Substitutions in a minibinder against a TfoX N-terminal domain protein

The target was a bacterial TfoX N-terminal domain protein. Its site comprised several strands and neighbouring loops, with hydrophobic side chains flanked by charged ones.

Target sequence: MASTREYMEFVAGQLSGAGAITYRKLFGEYGLYCDGKFFGTVEGNQLYLKVTEAGRRLLPDAEIASPHEGSNLLTVEEVEDREFLAKLVRATCGELPAPKPKKPKASKPKKAEKEPNHKGEDLWKKT

Starting binder, 63 residues: EEFEFYDEFARLIMISFMYILRNGGVEEGEEFLNRYKNYGDEEHIEILEVLEEYYREYVRERQ

Backbone model:
């Protein structure tokens, strides 16, 4: 389903001890960033984190869900313990790569240029 | 690294669309696009245009 701005703002407040929390809305759901690093989402008014070793240790019973088809995200049901959430988000971000520079606006996806050969070898031979 | 230069959240949505299309076919892909056409911000529209182009190529390759 979609997420409400009210819920997103509540969650952002609960996470604020981790760093500078920002978010981006796309298609009714939210991506979450801490100091510019993407670490999770709010989808269907539910907080999800990228799966990390620290996250699994801190939330050993949390479900791994796929709010986006094909994804695996750690479900965070408890969002009222700000101190724990700050610890969780900081530990999660510590295992994630630094954010890449954003390009202006750019390149459109090309057809698989290099790694297309899972079953595509015969197609290019016919030309 | 498809969509490498897009924001990571946008990339997750785009990759999810490709997954839906490959596993659910043309009908599920079309439903996804129709559901999201009503969101109105400028960046959303650009992303949707990219997905629509990918969808059209997918359909063409199966004709």
């Amino acid at each position: 389903m979609a997420s409400t701005r009210e819920y997103m703002e509540f969650v952002a407040g609960q996470l604020s001890g981790a760093g500078a929390i920002t978010y981006r809305k796309l298609f009714g759901e939210y991506g979450l960033y801490c100091d510019g690093k993407f670490f999770g989402t709010v989808e269907g008014n539910q907080l999800y984190l990228k799966v990390t070793e620290a996250g699994r240790r801190l939330l050993p019973d949390a479900e791994i869900a796929s709010p986006h088809e094909g994804s695996n995200l750690l479900t965070v049901e408890e969002v009222e313990d700000r101190e724990f959430l700050a610890k969780l988000v900081r530990a999660t971000c510590g295992e994630l790569p630094a954010p890449k520079p954003k390009k202006p606006k750019a390149s459109k996806p090309k057809k698989a240029e290099k790694e297309p050969n899972h079953k595509g070898e015969d197609l290019w031979k016919k030309t | 690294e498809e969509f490498e230069f897009y924001d990571e959240f946008a990339r997750l949505i785009m990759i999810s669309f490709m997954y839906i299309l490959r596993n659910g076919g043309v009908e599920e892909g079309e439903e996804f696009l129709n559901r999201y056409k009503n969101y109105g911000d400028e960046e959303h529209i650009e992303i949707l245009e990219v997905l629509e182009e990918y969808y059209r190529e997918y359909v063409r390759e199966r004709q």

All structures and outcomes were computed, and no affinity measurement supported them. Initially, the binder's first helix lay across target Leu26, Phe38 and His68, while binder Ile13, Tyr36, Tyr39, His44 and Ile47 surrounded target Phe27.

1. With glutamine in place of binder Ile47, the design was predicted to bind far less readily than the starting one. Isoleucine, in the third helix, had rested against target Leu26 and Phe27, whereas the variant could not be placed reliably. A polar amide probably suited this hydrophobic patch poorly.

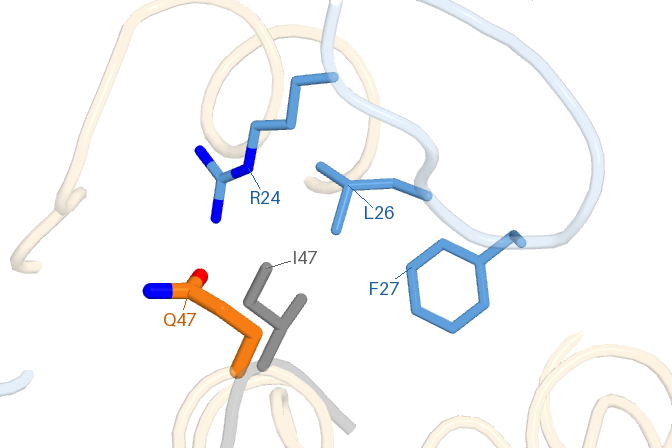
Glutamine (orange) in place of binder Ile47 (gray), overlaid on the earlier pose, with target Arg24, Leu26 and Phe27 in blue. Throughout, dashed lines are the polar contacts of just the one model drawn; only those that persist from model to model count as bonds in the text.

2. For serine in place of binder Glu53, the predicted binding outlook was about neutral. Glutamate, in the third helix, had only grazed target Lys108; in a shifted pose, serine met target Pro116 and hydrogen-bonded to the Asn117 backbone. These contacts brought no evident advantage, and the starting design was retained.

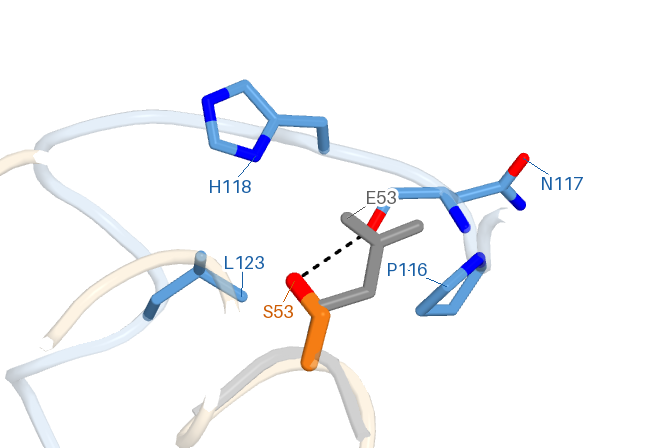
Serine in place of binder Glu53, in the new pose, with target Pro116, Asn117, His118 and Leu123.

3. With serine in place of binder Leu12, aspartate in place of both Glu43 and Glu61, and tryptophan in place of His44, the modelled interface became much weaker. Leu12 had touched target Phe38 and His68, His44 had touched target Phe27, and the glutamates had formed salt bridges with target Arg24 and Lys111. No dependable pose emerged, and no single substitution could be blamed.

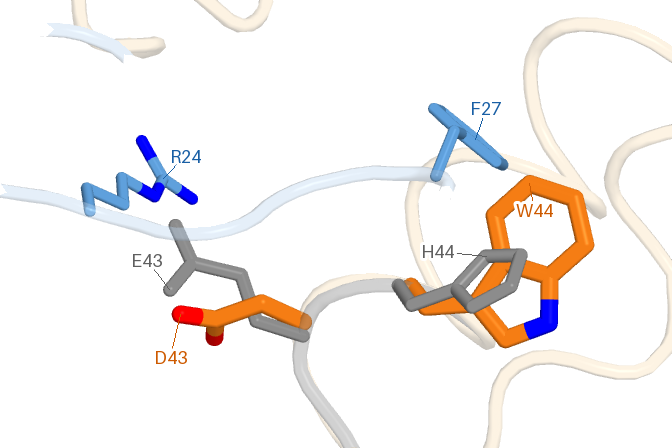
Aspartate and tryptophan in place of binder Glu43 and His44, overlaid on the earlier pose, with target Arg24 and Phe27.

4. Asparagine in place of binder Tyr19 gave a decrease in predicted binding. Tyrosine, in the first helix, had covered target Glu69 and Gly70, but asparagine reached only Glu69. The binder shifted, its Phe9 gaining a backbone hydrogen bond to target Tyr33 and its Phe5 leaving target Lys103. The broad ring probably covered this loop better.

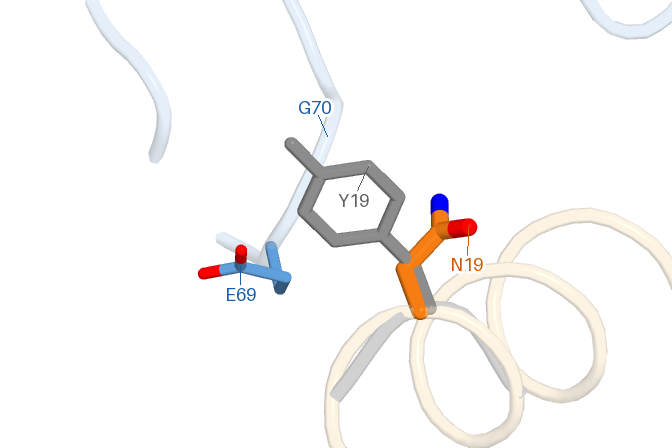
Asparagine in place of binder Tyr19, in the new pose, with target Glu69 and Gly70.

5. The design with isoleucine in place of binder Glu8 seemed, as modelled, to bind far less strongly than the starting design. Glutamate had lain against target Phe38 and paired with Lys50, and the variant found no credible placement. Losing the charge pair may have mattered, as may putting a β-branched side chain at the start of the first helix.

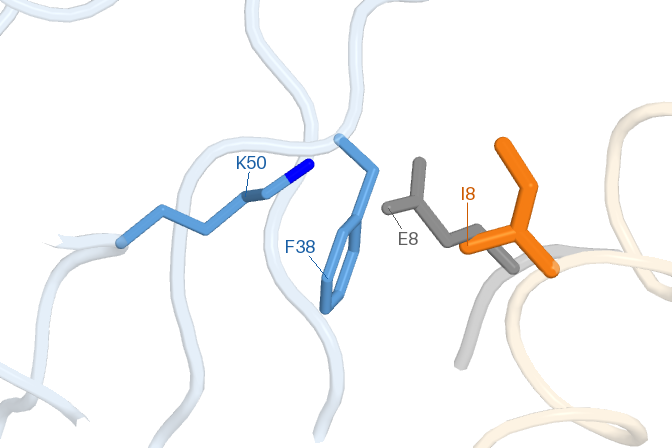
Isoleucine in place of binder Glu8, overlaid on the earlier pose, with target Phe38 and Lys50.

6. Given isoleucine in place of His44, the binder was expected to engage the target less readily. Histidine, in the third helix, had contacted target Phe27, while the variant's position was uncertain. Hydrophobicity alone was apparently insufficient beside this ring.

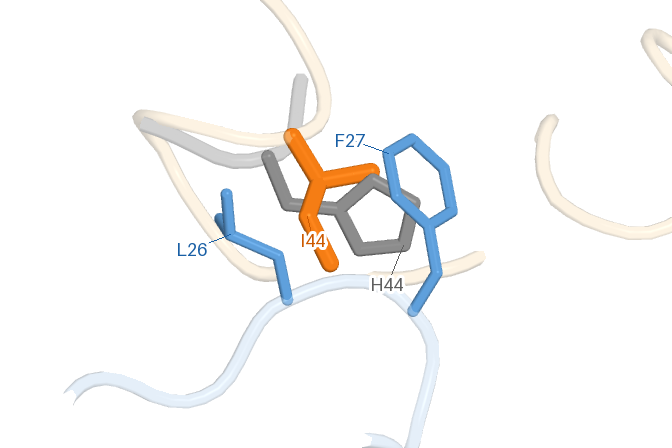
Isoleucine in place of binder His44, with target Leu26 and Phe27.

7. For serine in place of binder His44, the computed outlook was strongly positive. Serine kept the contact with target Phe27 and added a hydrogen bond to its backbone; as the pose shifted, binder Phe9 also gained a backbone hydrogen bond to target Tyr33. A small hydroxyl-bearing side chain could plausibly approach the target's main chain where larger ones could not. This became the best design so far.

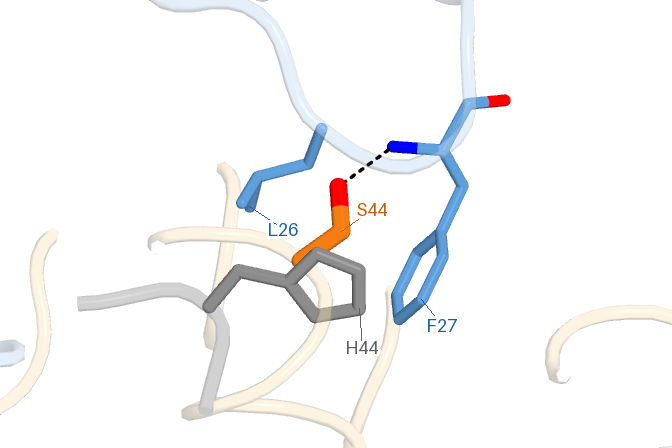
Serine in place of binder His44, with target Leu26 and Phe27.

8. With tyrosine in place of binder Ile20, the predicted interface became much weaker than that of the Ser44 design. Both residues touched target Glu69 from the first helix, but the binder moved, losing the bond from its Phe9 to target Tyr33 and the contact of its Ile47 with target Leu26. The larger ring may have displaced the helix.

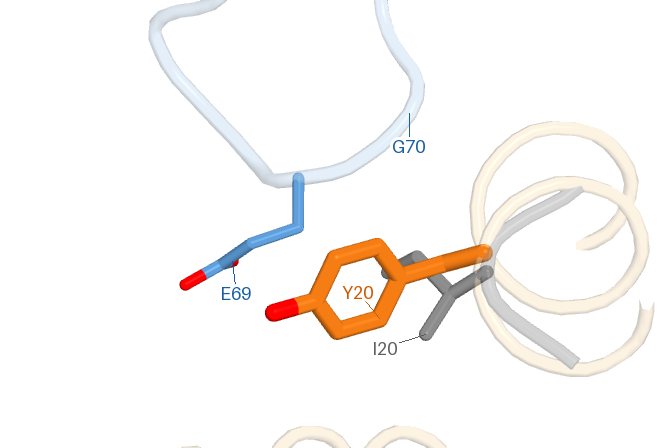
Tyrosine in place of binder Ile20, in the new pose, with target Glu69 and Gly70.

9. Proline in place of binder Glu46 produced a decrease in computed binding. Neither residue touched the target consistently, yet the pose changed. Salt bridges from binder Glu8 and Glu43 to target Lys50 and Arg24 disappeared, and binder Glu28 approached the similarly charged target Glu69. Proline, lacking a backbone amide hydrogen, probably distorted the third helix.

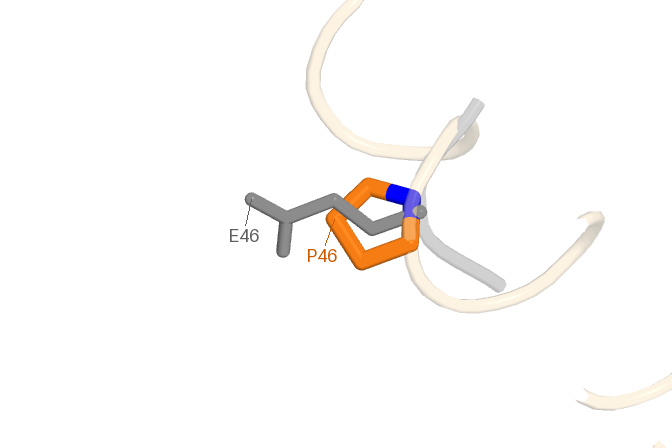
Proline in place of binder Glu46, in the new pose, with no target residue near enough to draw.

10. A design with isoleucine, leucine, threonine and methionine in place of binder Tyr6, Tyr39, Asp41 and Ile47, respectively, appeared in prediction to bind far less strongly than the best design so far. Ile6 gained contact with target Lys102 and Lys103, but Thr41 lost a marginal contact with target Lys25. Leu39 and Met47 kept target Phe27 while losing Gly28 and Leu26, respectively. In the altered pose, binder Phe9 traded its bond to target Tyr33 for contact with His68, binder Leu51 reached target Phe27, and binder Phe5 left target Lys103. Poorer packing around Phe27 was one possible cause.

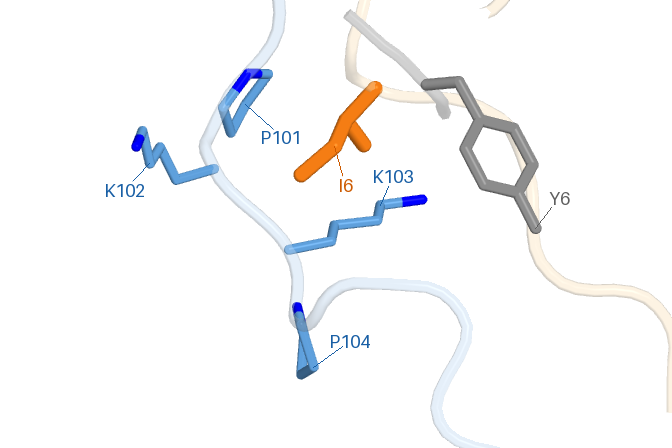
Isoleucine in place of binder Tyr6, in the new pose, with target Pro101, Lys102, Lys103 and Pro104.

11. With only isoleucine in place of Tyr6, the binder was predicted to bind less readily. Neither loop residue held a steady target contact, although the pose moved and binder Glu8 lost its salt bridge to target Lys50. Local contacts did not explain the decline.

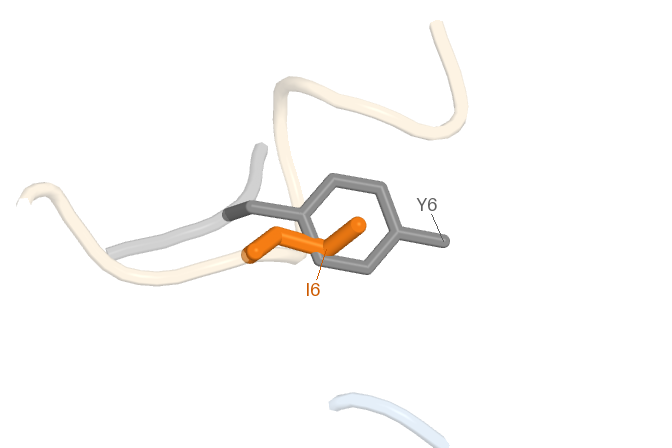
Isoleucine in place of binder Tyr6, in the new pose, with no target residue near enough to draw.

12. For glutamate in place of binder Asp7, the modelled outlook was roughly neutral. The longer loop residue preserved the salt bridge to target Arg24 and the hydrogen bond to Tyr33, and added packing against Tyr33, while a shift separated binder Phe5 from target Lys103. Either carboxylate apparently served, and aspartate was retained.

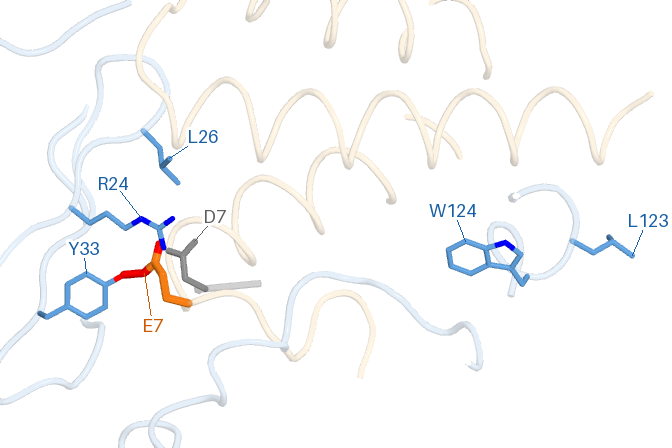
Glutamate in place of binder Asp7, with target Arg24, Leu26 and Tyr33.

13. With glutamine in place of binder Leu12 and phenylalanine in place of Ser44, the computed interface became far weaker. Leucine had rested on target His68 and serine had bonded to the backbone of target Phe27; the variant had no trustworthy pose. Glutamine added polarity and phenylalanine replaced a hydroxyl with bulk, so either could have been responsible.

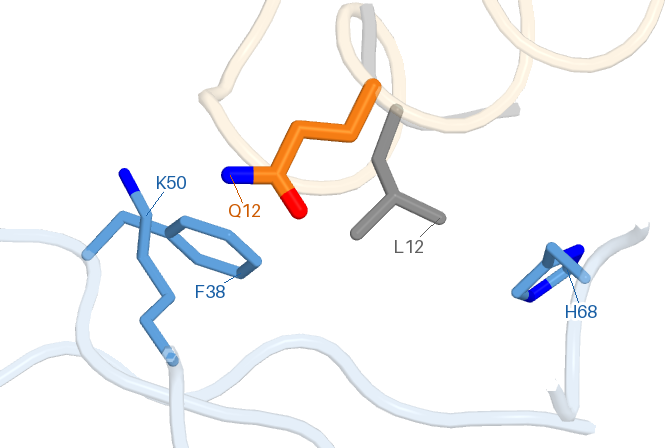
Glutamine in place of binder Leu12, overlaid on the earlier pose, with target Phe38, Lys50 and His68.

14. Arginine in place of binder Glu28, together with valine in place of Ile47, gave an increase in predicted binding. Where glutamate had made no lasting contact from the second helix, arginine formed a salt bridge with target Glu69. Valine preserved the packing against target Leu26 and Phe27, although the pose shifted and binder Phe9 lost its bond to target Tyr33. The new charge pair plausibly helped, but neither substitution was tested alone. Both were carried forward.

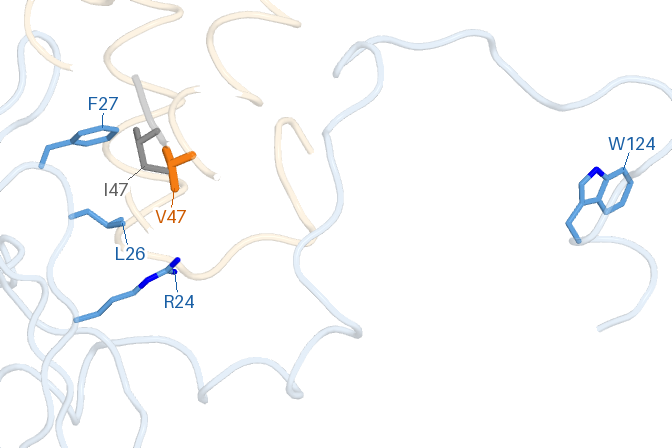
Valine in place of binder Ile47, with target Arg24, Leu26, Phe27 and Trp124.

15. A design with histidine, aspartate, proline and tyrosine in place of binder Glu1, Tyr6, Glu8 and Phe9, respectively, seemed in the model to bind more strongly than the best design so far. Position 1 still lacked a steady contact, and Asp6 merely brushed target Ser107, where tyrosine had by then engaged Ala106 and Ser107. Pro8, at a helix start where proline is often tolerated, kept target Phe38. Tyr9 kept target Leu26, Tyr30, Gly31, Phe38 and Thr41 but lost Glu29. As the binder shifted, its Asp7 lost packing against target Tyr33 and its Tyr39 lost a hydrogen bond to target Phe27. The contacts did not explain the gain, and all four substitutions were kept.

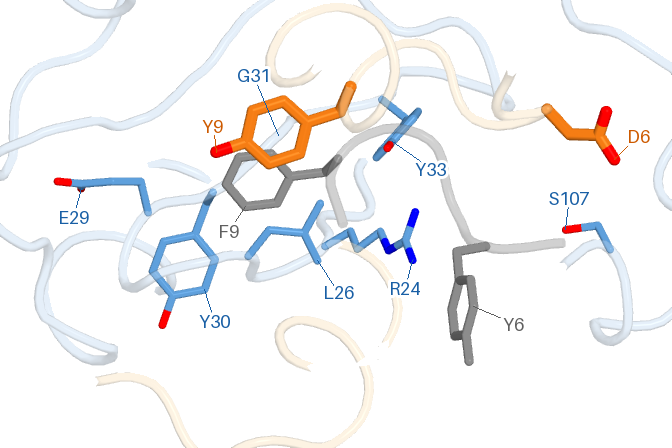
Tyrosine and aspartate in place of binder Phe9 and Tyr6, with target Leu26, Glu29, Tyr30, Gly31 and Ser107.

16. With arginine in place of Lys37, the binder was expected to bind about as readily as before. Neither residue, in the second helix, contacted the target steadily. A shifted pose paired binder Asp6 with target Lys103 and restored the bond from binder Tyr39 to the backbone of target Phe27, without evident benefit. Lysine was retained.

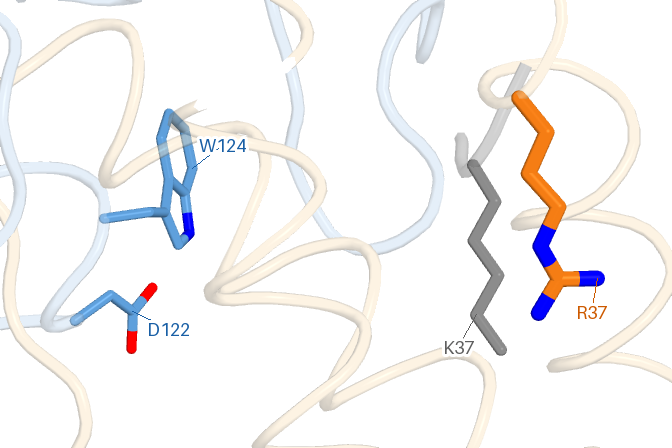
Arginine in place of binder Lys37, with target Asp122 and Trp124.

Design 15 was the best overall, with a confidently modelled interface and far better predicted binding than the start. It carried His1, Asp6, Pro8, Tyr9, Arg28, Ser44 and Val47.

Its sequence: HEFEFDDPYARLIMISFMYILRNGGVERGEEFLNRYKNYGDEESIEVLEVLEEYYREYVRERQ

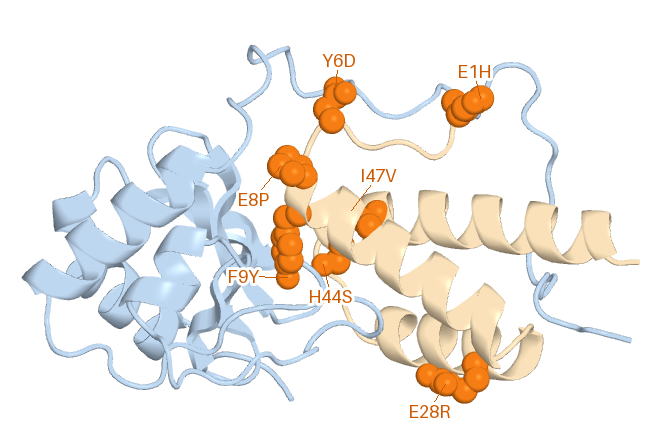
The final complex, with the target pale blue, the binder pale orange and the substituted side chains as orange spheres.

The predictions favored a hydrophobic centre on the binder: an aromatic residue at position 9 across the target's strands, Leu12 and Ile13 against target His68, and Tyr36, Tyr39 and isoleucine or valine at 47 around target Phe27. The clearest single gain came from a small, hydrogen-bonding serine at 44. Around this centre, the favored designs had acidic residues at 7 and 43 facing target Arg24, with Tyr19, Ile20 and Arg28 at target Glu69. The predictions argued against glutamine at 47, large hydrophobic residues at 44, isoleucine at 6 or 8, asparagine at 19, tyrosine at 20, and proline at 46 within the third helix.